# Refining an antibody against a cupin domain

The antibody Fv covered a surface of β-strands and connecting loops on a cupin domain-containing protein from Bacillota. This site offered exposed backbone, hydrophobic side chains and several acidic residues.

Target sequence: MYGKGRAFTHCTLQPGCSIGFHLHENESETYYIYSGTGEFNDNGVISTVSAGDVTFTGAGEGHGLKNIGSEPLEFIALILYK

Starting antibody: VH: EVHLVESGGALVKPGGSLKLSCAASGFTLSTRLSSWVRQTPDKRLEWVATILSVSGDTYYPDSVKGQFTISRDNAKNTLYLQMSSLKSEDTAMYYCSINYSLRKYYWGQGTSVTVSS VL: DVLMTQTPLSLPVSLGDQASISCKSSQSHVHSGGKIYVEWYLQKPGQSPKLLVYKTSNLASGVPDRFSGSGSGTDFTLKISRVEAEDLGTYYCFQPLKYSRAFGGGTKLEIK

Co-folded model of the target and the binder:
């Protein structure tokens, strides 16, 4: 990542699994949703995410993601430093 | 092809009850954040209920809390709004509004509720 | 409860004009690190509302790039760079926070 970031990772959440709400300091995180459906918490705004959606969480912000479907939720996580 | 069809709207007397339905086809309703929104005769829009996906957590504005209940029947792929103790101010067109993805909501055509003596 | 105040209530325009609609929230945020986000909807006569903008500035599917959303804190704006006939109708802002969701009062965009 040339010192510009720390992750570019394919992630899988099995049905019923989640990434708990958390804050990012001095970094951003982007999710690209590849397949499946999830419930996304964006600083207290709850939304449905589906394949093709892109989320962006900036420095000082928080997010969470829950797989509420019956299929794996597959996504790419990109973390870039501020 | 996605379709949403609301039904159950009627003329009722004050204090009456109604149950509205929103039948969904072309996608699985249970995996999507789902809401009821009403439009009053003066064209104002008012959110009245949300149900989260599998968790089933529900949220209401104070104006209808304890009066309205949102629910879902996954086998029928149908969203419901149970309304009780209806008042004249509940007169509106009632829409189901489905958060399909970040970039797309689907709304039905609406079902009309009139509360009048 | 978060209130959303929309101005103007009526916006008469000529085709090809720029248009600007304002939406103000009664609160600046509700959670640590959180922000008020808005969505924008267009409702044409006899139709249900259609999503134009989500998370303040992102265009929904199929929305032309003459639409833009902006804002932060309590102040939010929808702009149309060149109004077309298909853009006429009533615009609503919406704050979609989990337990305090609210629409603005609407702005009717109409030919003067």
């Amino acid at each position: 990542m040339y010192g510009k970031g720390r992750a570019f990772t394919h992630c899988t959440l099995q049905p019923g699994c989640s990434i708990g709400f958390h804050l990012h300091e001095n970094e951003s995180e982007t999710y690209y949703i590849y397949s499946g459906t999830g419930e996304f918490n964006d600083n207290g705004v709850i939304s449905t995410v589906s394949a093709g959606d892109v989320t962006f969480t900036g420095a000082g912000e928080g997010h969470g993601l829950k797989n509420i479907g019956s299929e794996p939720l597959e996504f790419i996580a990109l973390i870039l430093y501020k | 092809e996605v379709h949403l069809v609301e039904s159950g709207g009627a003329l009722v007397k004050p204090g009456g009850s109604l149950k509205l339905s929103c039948a969904a086809s072309g996608f699985t309703l249970s995996t999507r954040l789902s809401s009821w929104v009403r439009q009053t005769p003066d064209k104002r829009l008012e959110w009245v209920a949300t149900i989260l996906s599998v968790s089933g957590d529900t949220y209401y504005p104070d104006s209808v809390k304890g009066q309205f209940t949102i629910s879902r029947d996954n086998a029928k792929n149908t969203l419901y709004l149970q309304m009780s103790s209806l008042k004249s101010e509940d007169t509106a067109m009632y829409y189901c509004s489905i958060n399909y993805s970040l970039r797309k909501y689907y709304w039905g055509q609406g079902t009309s509720v009139t509360v009048s003596s | 409860d978060v209130l959303m105040t929309q101005t103007p209530l009526s916006l008469p325009v000529s085709l090809g004009d720029q248009a600007s609609i304002s939406c103000k929230s009664s609160q600046s945020h509700v959670h640590s690190g959180g922000k008020i986000y808005v969505e924008w909807y267009l409702q044409k006569p006899g139709q249900s509302p259609k999503l134009l903008v989500y998370k303040t500035s992102n265009l929904a599917s199929g929305v032309p790039d003459r639409f833009s959303g902006s804002g932060s804190g309590t102040d939010f704006t929808l702009k149309i760079s060149r109004v077309e006939a298909e853009d006429l109708g009533t615009y609503y802002c919406f704050q979609p926070l989990k337990y305090s969701r609210a629409f603005g009062g609407g702005t009717k965009l109409e030919i003067k």

All structures and binding effects here were computed, and none is an experimental finding. HC and LC mark the antibody's heavy- and light-chain residues, numbered sequentially along each chain; unprefixed residues belong to the target. Each design was compared with the working design, the best so far, and its replacements were kept only where stated.

## 1. HC Ser53Tyr and HC Tyr100Gln

The takeaway for this pair was that predicted binding deteriorated sharply. HC Ser53 in CDR-H2 had hydrogen-bonded to Glu39, and the backbone of HC Tyr100 in CDR-H3 to Ser50. The new complex could not be modelled reliably, leaving the cause unclear.

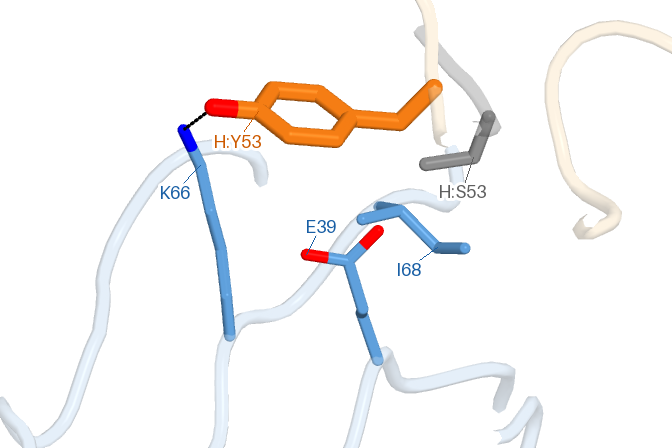
HC Ser53Tyr (old side chain gray, new orange) is shown with target Glu39, Lys66 and Ile68 (blue). These views use one predicted model apiece and draw its polar contacts as dashes; the text counts only contacts that most of the models share.

## 2. HC Tyr100Leu and HC Leu102Asn

Carrying these CDR-H3 replacements, the antibody was predicted to attach less firmly. HC Leu102 had paired its backbone with that of Thr48 and rested against Val49 and Asp53. Polar asparagine may have suited Val49 poorly, but the new geometry was too uncertain to tell.

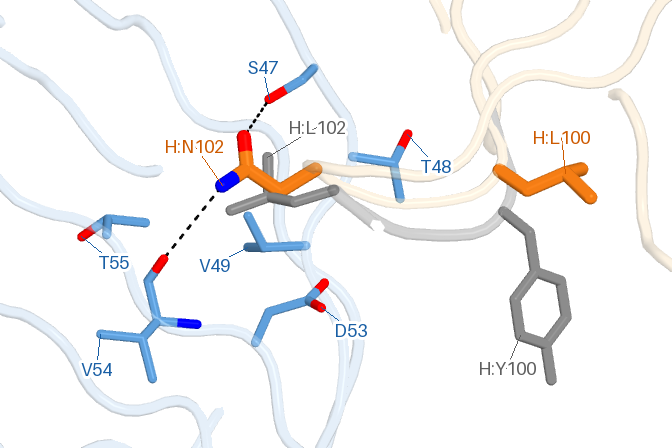
HC Leu102Asn and HC Tyr100Leu appear near Thr48, Val49 and Asp53.

## 3. LC Lys55Arg and LC Leu97Met

Swapped into the working design, these replacements left predicted binding about the same. In CDR-L2, arginine preserved lysine's salt bridge to Asp42 and hydrogen bond to the Phe56 backbone, and also bridged to Glu61. In CDR-L3, methionine lay against Gly44 as leucine had. The added charge pairing brought no evident net gain.

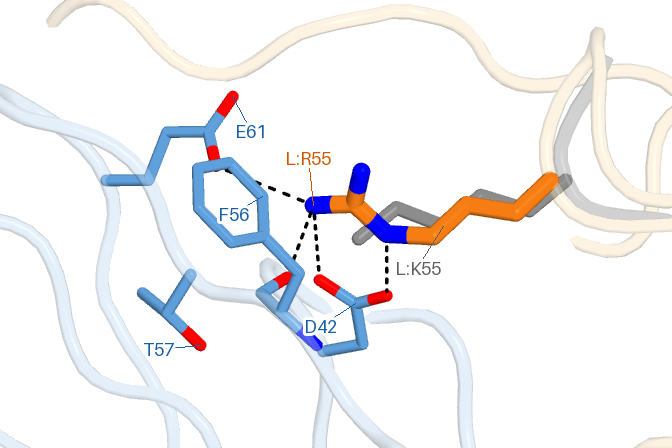
LC Lys55Arg is shown with Asp42, Phe56 and Glu61.

## 4. HC Leu33Phe and HC Ser53Arg

The computed verdict on this pair was strongly destabilizing for binding. HC Leu33 in CDR-H1 had touched Ile46 and bonded through its backbone to Thr48, while HC Ser53 had engaged Glu39. Both replacements added bulk, so crowding was plausible, although no dependable structure emerged to show it.

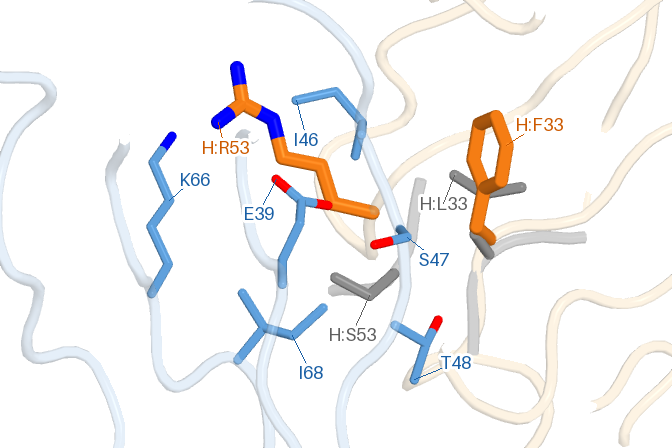
HC Ser53Arg and HC Leu33Phe appear with Glu39, Ile46 and Thr48.

## 5. HC Leu33Ile and HC Asn99Gln

This variant was predicted to bind more strongly, and it became the working design. Isoleucine kept leucine's contacts with Ile46 and Thr48, while glutamine in CDR-H3 kept asparagine's hydrogen bonds to Thr48. Both now also pressed against Ser47. Shifting a branch and lengthening an amide side chain probably improved the fit along this strand, though neither could be credited alone.

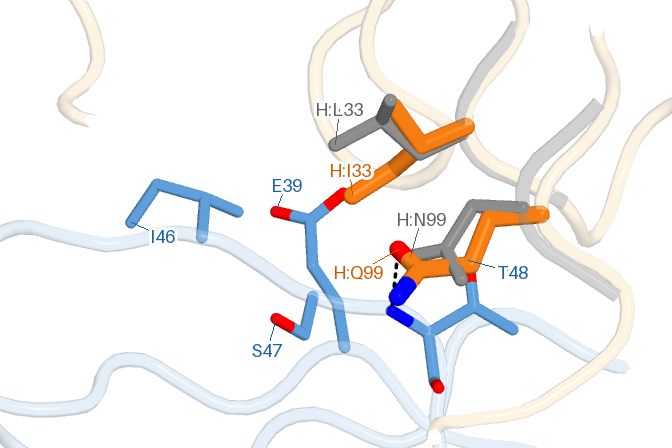
HC Asn99Gln and HC Leu33Ile are shown with Ile46, Ser47 and Thr48.

## 6. LC Leu97Ser and LC Lys98Gln

These CDR-L3 replacements left the antibody a stronger predicted binder, and both were kept. In the working design, LC Lys98 had only grazed Gly44 and Ile46. Glutamine hydrogen-bonded to both backbones and nestled against Ile46, while serine gave up leucine's packing on Gly44. An amide can both donate and accept hydrogen bonds, which may have suited this exposed backbone. Elsewhere, HC Arg32 gained a bond to Thr37 and LC Tyr37 one to Asn43.

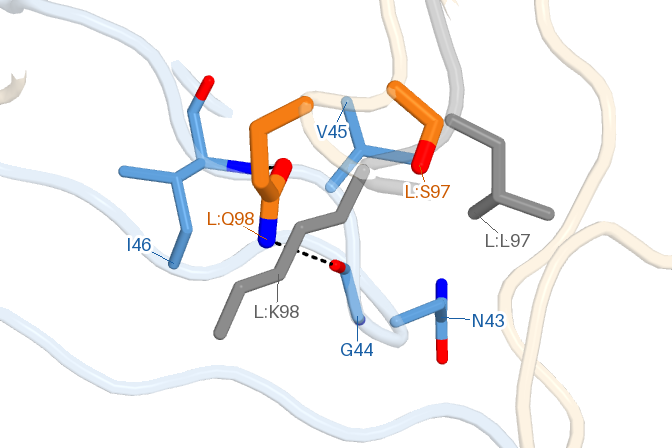
LC Lys98Gln and LC Leu97Ser appear beside Gly44, Val45 and Ile46.

## 7. HC Thr31Asp and HC Ser53Asn

The upshot here was that predicted binding held steady. In CDR-H1, aspartate leaned on Thr37, whereas threonine had touched Ile68. Asparagine traded serine's hydrogen bonds to Glu39 for packing against Glu39 and Ile68, so gains and losses may have cancelled.

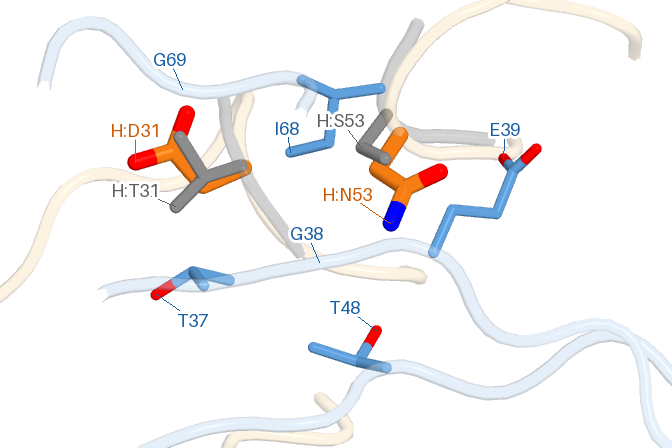
HC Thr31Asp and HC Ser53Asn are shown with Thr37, Glu39 and Ile68.

## 8. HC Thr31Ser and HC Leu102Ile

With these replacements, the antibody was expected to attach far less firmly. Serine, lacking threonine's methyl group, only brushed Ile68. Isoleucine preserved the backbone bonds to Thr48 and Asp53 but lost leucine's contact with Val49. Two conservative changes thus each removed hydrophobic packing, a likely source of the decline.

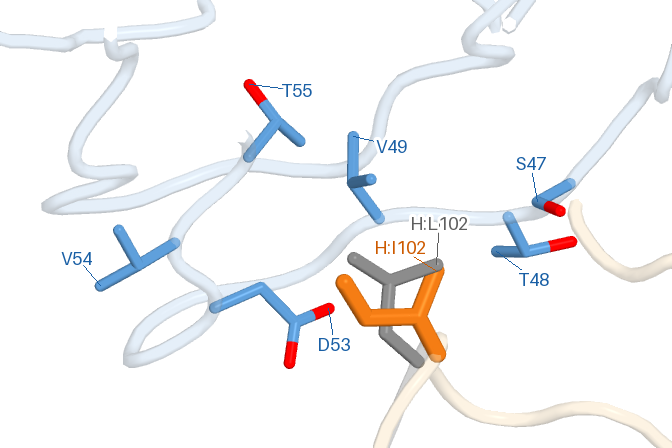
HC Leu102Ile appears with Thr48, Val49 and Asp53.

## 9. HC Thr31Ile and HC Val54Ala

Introduced into the working design, this pair boosted predicted binding and was carried forward. Isoleucine reached Thr37 as well as Ile68. In CDR-H2, alanine still touched Ile68 and made a backbone hydrogen bond to Glu39 in place of valine's packing there, while HC Leu52 gained contact with Ile46. Enlarging one nonpolar side chain and trimming another may have let the loops settle more closely.

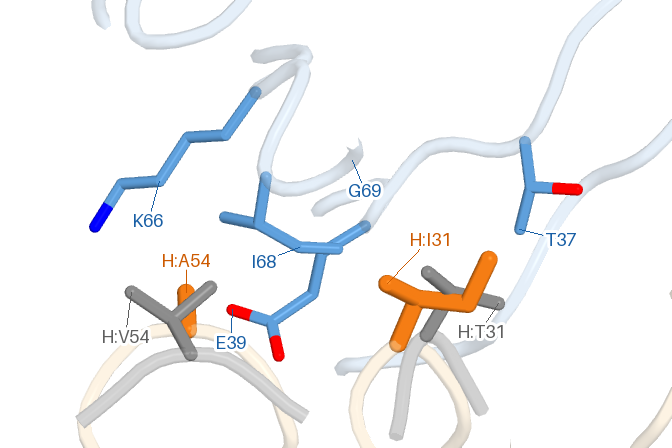
HC Thr31Ile and HC Val54Ala are shown with Thr37, Glu39 and Ile68.

## 10. HC Ile31Ser and HC Leu102Phe

This pair proved strongly destabilizing for modelled binding. Serine surrendered isoleucine's close fit against Thr37 and Ile68. Phenylalanine retained Val49 and reached Thr55, but leucine's backbone bond to Asp53 disappeared. The ring's extra reach apparently did not make up for these losses.

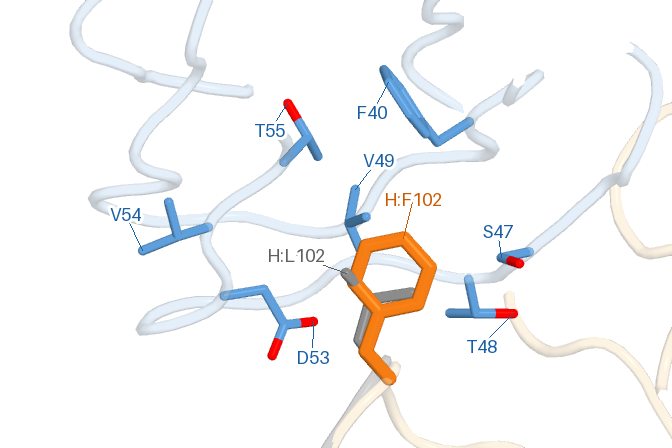
HC Leu102Phe appears with Val49, Asp53 and Thr55.

## 11. HC Ser101Thr and LC Gln98Glu

This variant was expected to bind much less strongly. Threonine in CDR-H3 touched Ser50 as serine had, but glutamate lost glutamine's bonds to the Gly44 and Ile46 backbones. A carboxylate cannot donate hydrogen bonds, and its charge may have been unwelcome on this acidic surface. HC Gln99 also lost its backbone bond to Thr48.

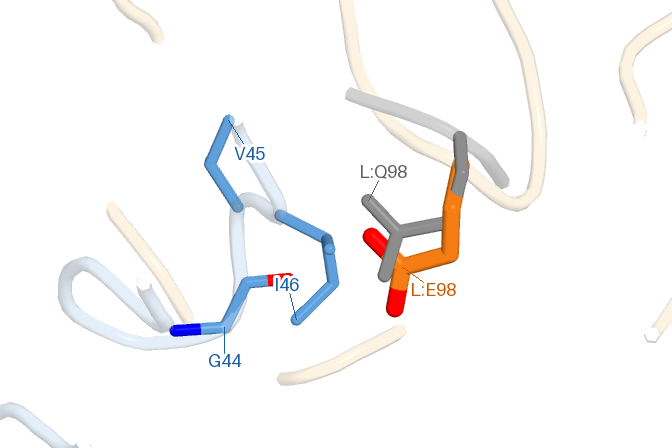
LC Gln98Glu is shown beside Gly44, Val45 and Ile46.

## 12. HC Arg103Thr and LC Arg101Thr

These replacements left the antibody a weaker predicted binder. HC Arg103 in CDR-H3 had lain against Gly52 and formed a salt bridge with Asp53; short, neutral threonine did neither. LC Arg101 in CDR-L3 had scarcely reached Ile46, so the HC loss seemed the likelier cause, although LC Lys35 also lost its bridge to Glu61.

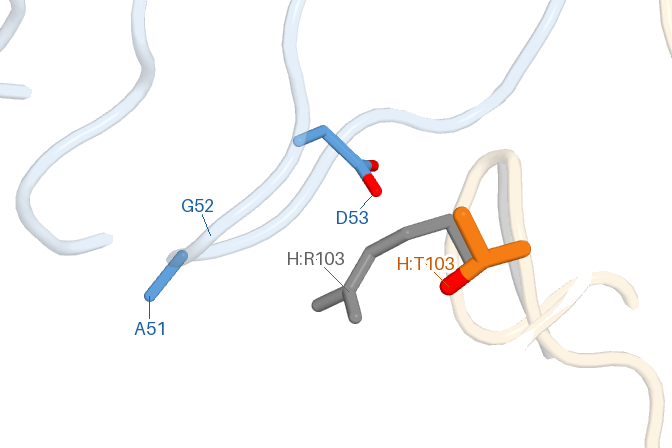
HC Arg103Thr appears near Ala51, Gly52 and Asp53.

## 13. HC Arg103Gly and LC Tyr37Arg

Bearing this pair, the antibody was predicted to hold the target less firmly. Glycine removed the salt bridge to Asp53. In CDR-L1, arginine exchanged tyrosine's hydrogen bonds to Asp42 and Asn43 for a bridge to Asp42. LC Lys55 lost its own bridge there, suggesting that the two positive side chains competed for one partner.

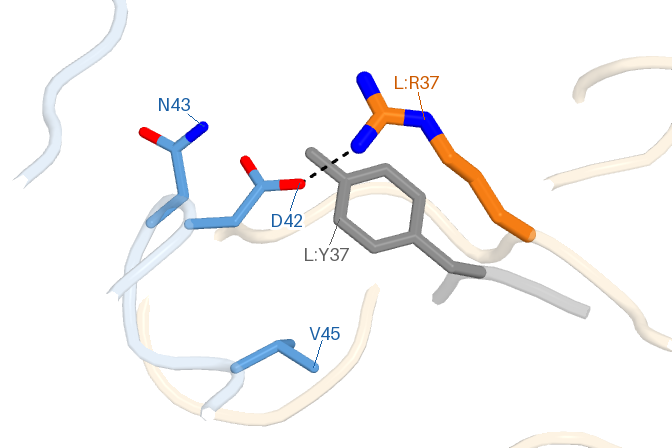
LC Tyr37Arg is shown with Asp42, Asn43 and Val45.

## 14. HC Ser101Lys and LC Tyr37Phe

Placed in the working design, these replacements severely impaired predicted binding. Lysine left Ser50 to bond with the Ala51 backbone and bridge to Asp53. Phenylalanine touched Asn43 but, without a hydroxyl, lost tyrosine's hydrogen bonds. HC Arg32 also let go of Thr37 and Thr48, and HC Gln99 lost its backbone bond to Thr48, losses that probably outweighed the new salt bridge.

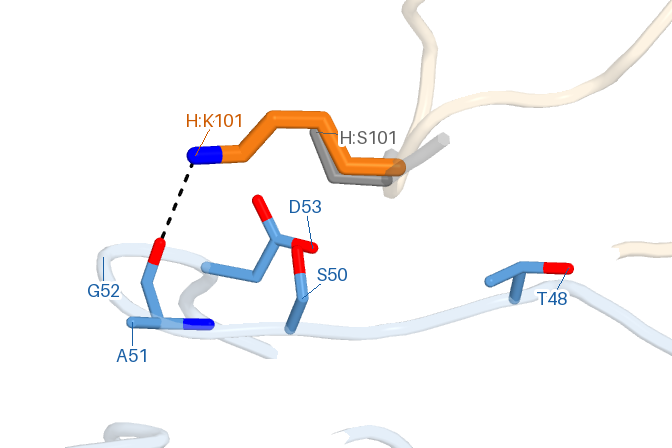
HC Ser101Lys appears with Ser50, Ala51 and Asp53.

## 15. HC Ile33Phe and HC Ser101Ala

The predicted verdict was a large destabilization of binding. Phenylalanine kept isoleucine's contacts with Ile46 and Thr48 but not Ser47, and alanine only skimmed Ser50, where serine had packed. Hydrogen bonds from HC Arg32 to Thr37 and from the HC Gln99 backbone to Thr48 also vanished, suggesting a wider disturbance of the fit.

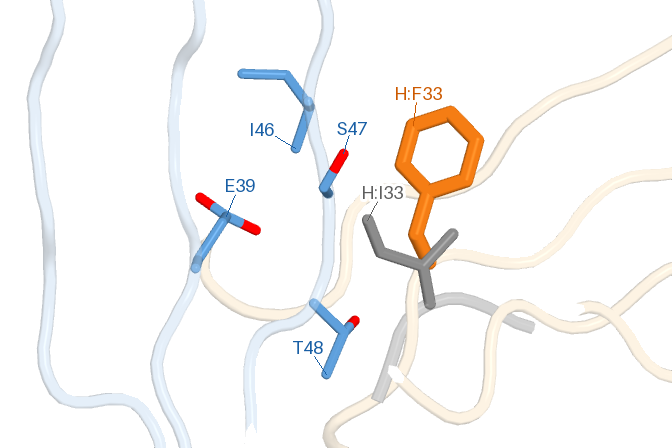
HC Ile33Phe is shown with Ile46, Ser47 and Thr48.

## 16. HC Ala54Leu and LC Gln98Tyr

This variant was predicted to bind far less strongly. Leucine kept alanine's contacts and added Lys66, but neighbouring HC Ser53 lost its backbone bond to Glu39, and HC Leu52 left Ile46. Tyrosine still lay on Ile46 but lacked glutamine's bonds to the target backbone. Added bulk seemed a poor substitute for those hydrogen bonds.

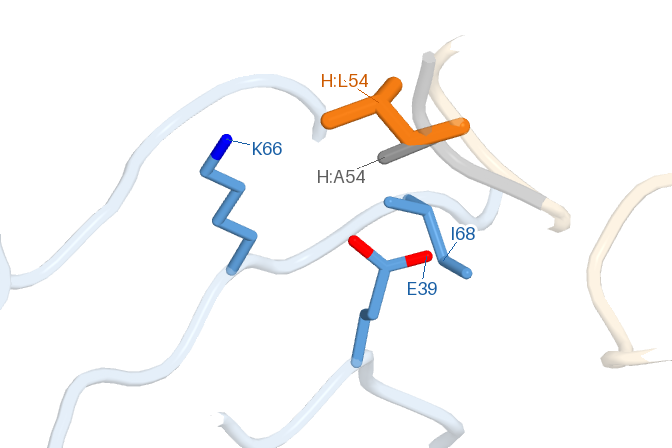
HC Ala54Leu appears with Glu39, Lys66 and Ile68.

## The final design

Design 9 was the best overall, combining HC Thr31Ile, HC Leu33Ile, HC Val54Ala, HC Asn99Gln, LC Leu97Ser and LC Lys98Gln. It was predicted to bind far better than the starting antibody, through a confidently modelled interface.

Final antibody: VH: EVHLVESGGALVKPGGSLKLSCAASGFTLSIRISSWVRQTPDKRLEWVATILSASGDTYYPDSVKGQFTISRDNAKNTLYLQMSSLKSEDTAMYYCSIQYSLRKYYWGQGTSVTVSS VL: DVLMTQTPLSLPVSLGDQASISCKSSQSHVHSGGKIYVEWYLQKPGQSPKLLVYKTSNLASGVPDRFSGSGSGTDFTLKISRVEAEDLGTYYCFQPSQYSRAFGGGTKLEIK

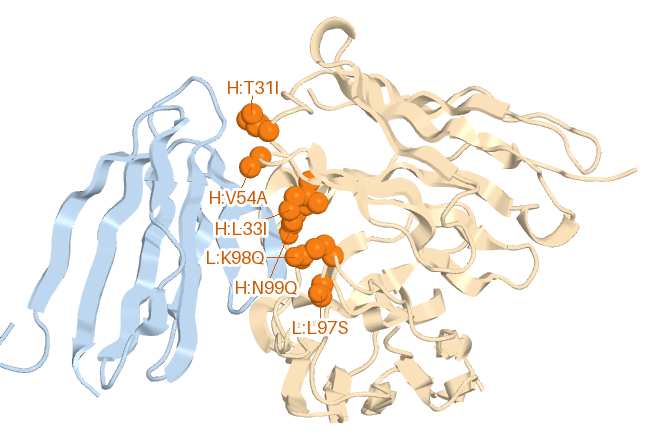
The whole final complex shows the target in pale blue and the antibody in pale orange, with replaced side chains as orange spheres.

## What this target wants from a binder

Because replacements came in pairs, preferences at single positions remained inferences. The predictions favored a close fit along the target from Gly44 to Ser50. Glutamines at HC 99 and LC 98 bonded to its backbone, isoleucine at HC 33 covered Ile46 and Ser47, and leucine at HC 102 met Val49. Around Glu39 and Ile68, they favored isoleucine at HC 31 and compact residues at HC 53 and HC 54.

The favored designs also kept HC Arg103, LC Lys55 and LC Lys35 opposite Asp53, Asp42 and Glu61, respectively, along with the hydroxyl of LC Tyr37. The predictions argued against aromatic rings at HC 33 and HC 102, bulky residues at HC 53 and HC 54, serine at HC 31, and replacing HC Ser101 or LC Gln98. Extra salt bridges brought no predicted improvement, whereas designs with better packing and backbone hydrogen bonding did.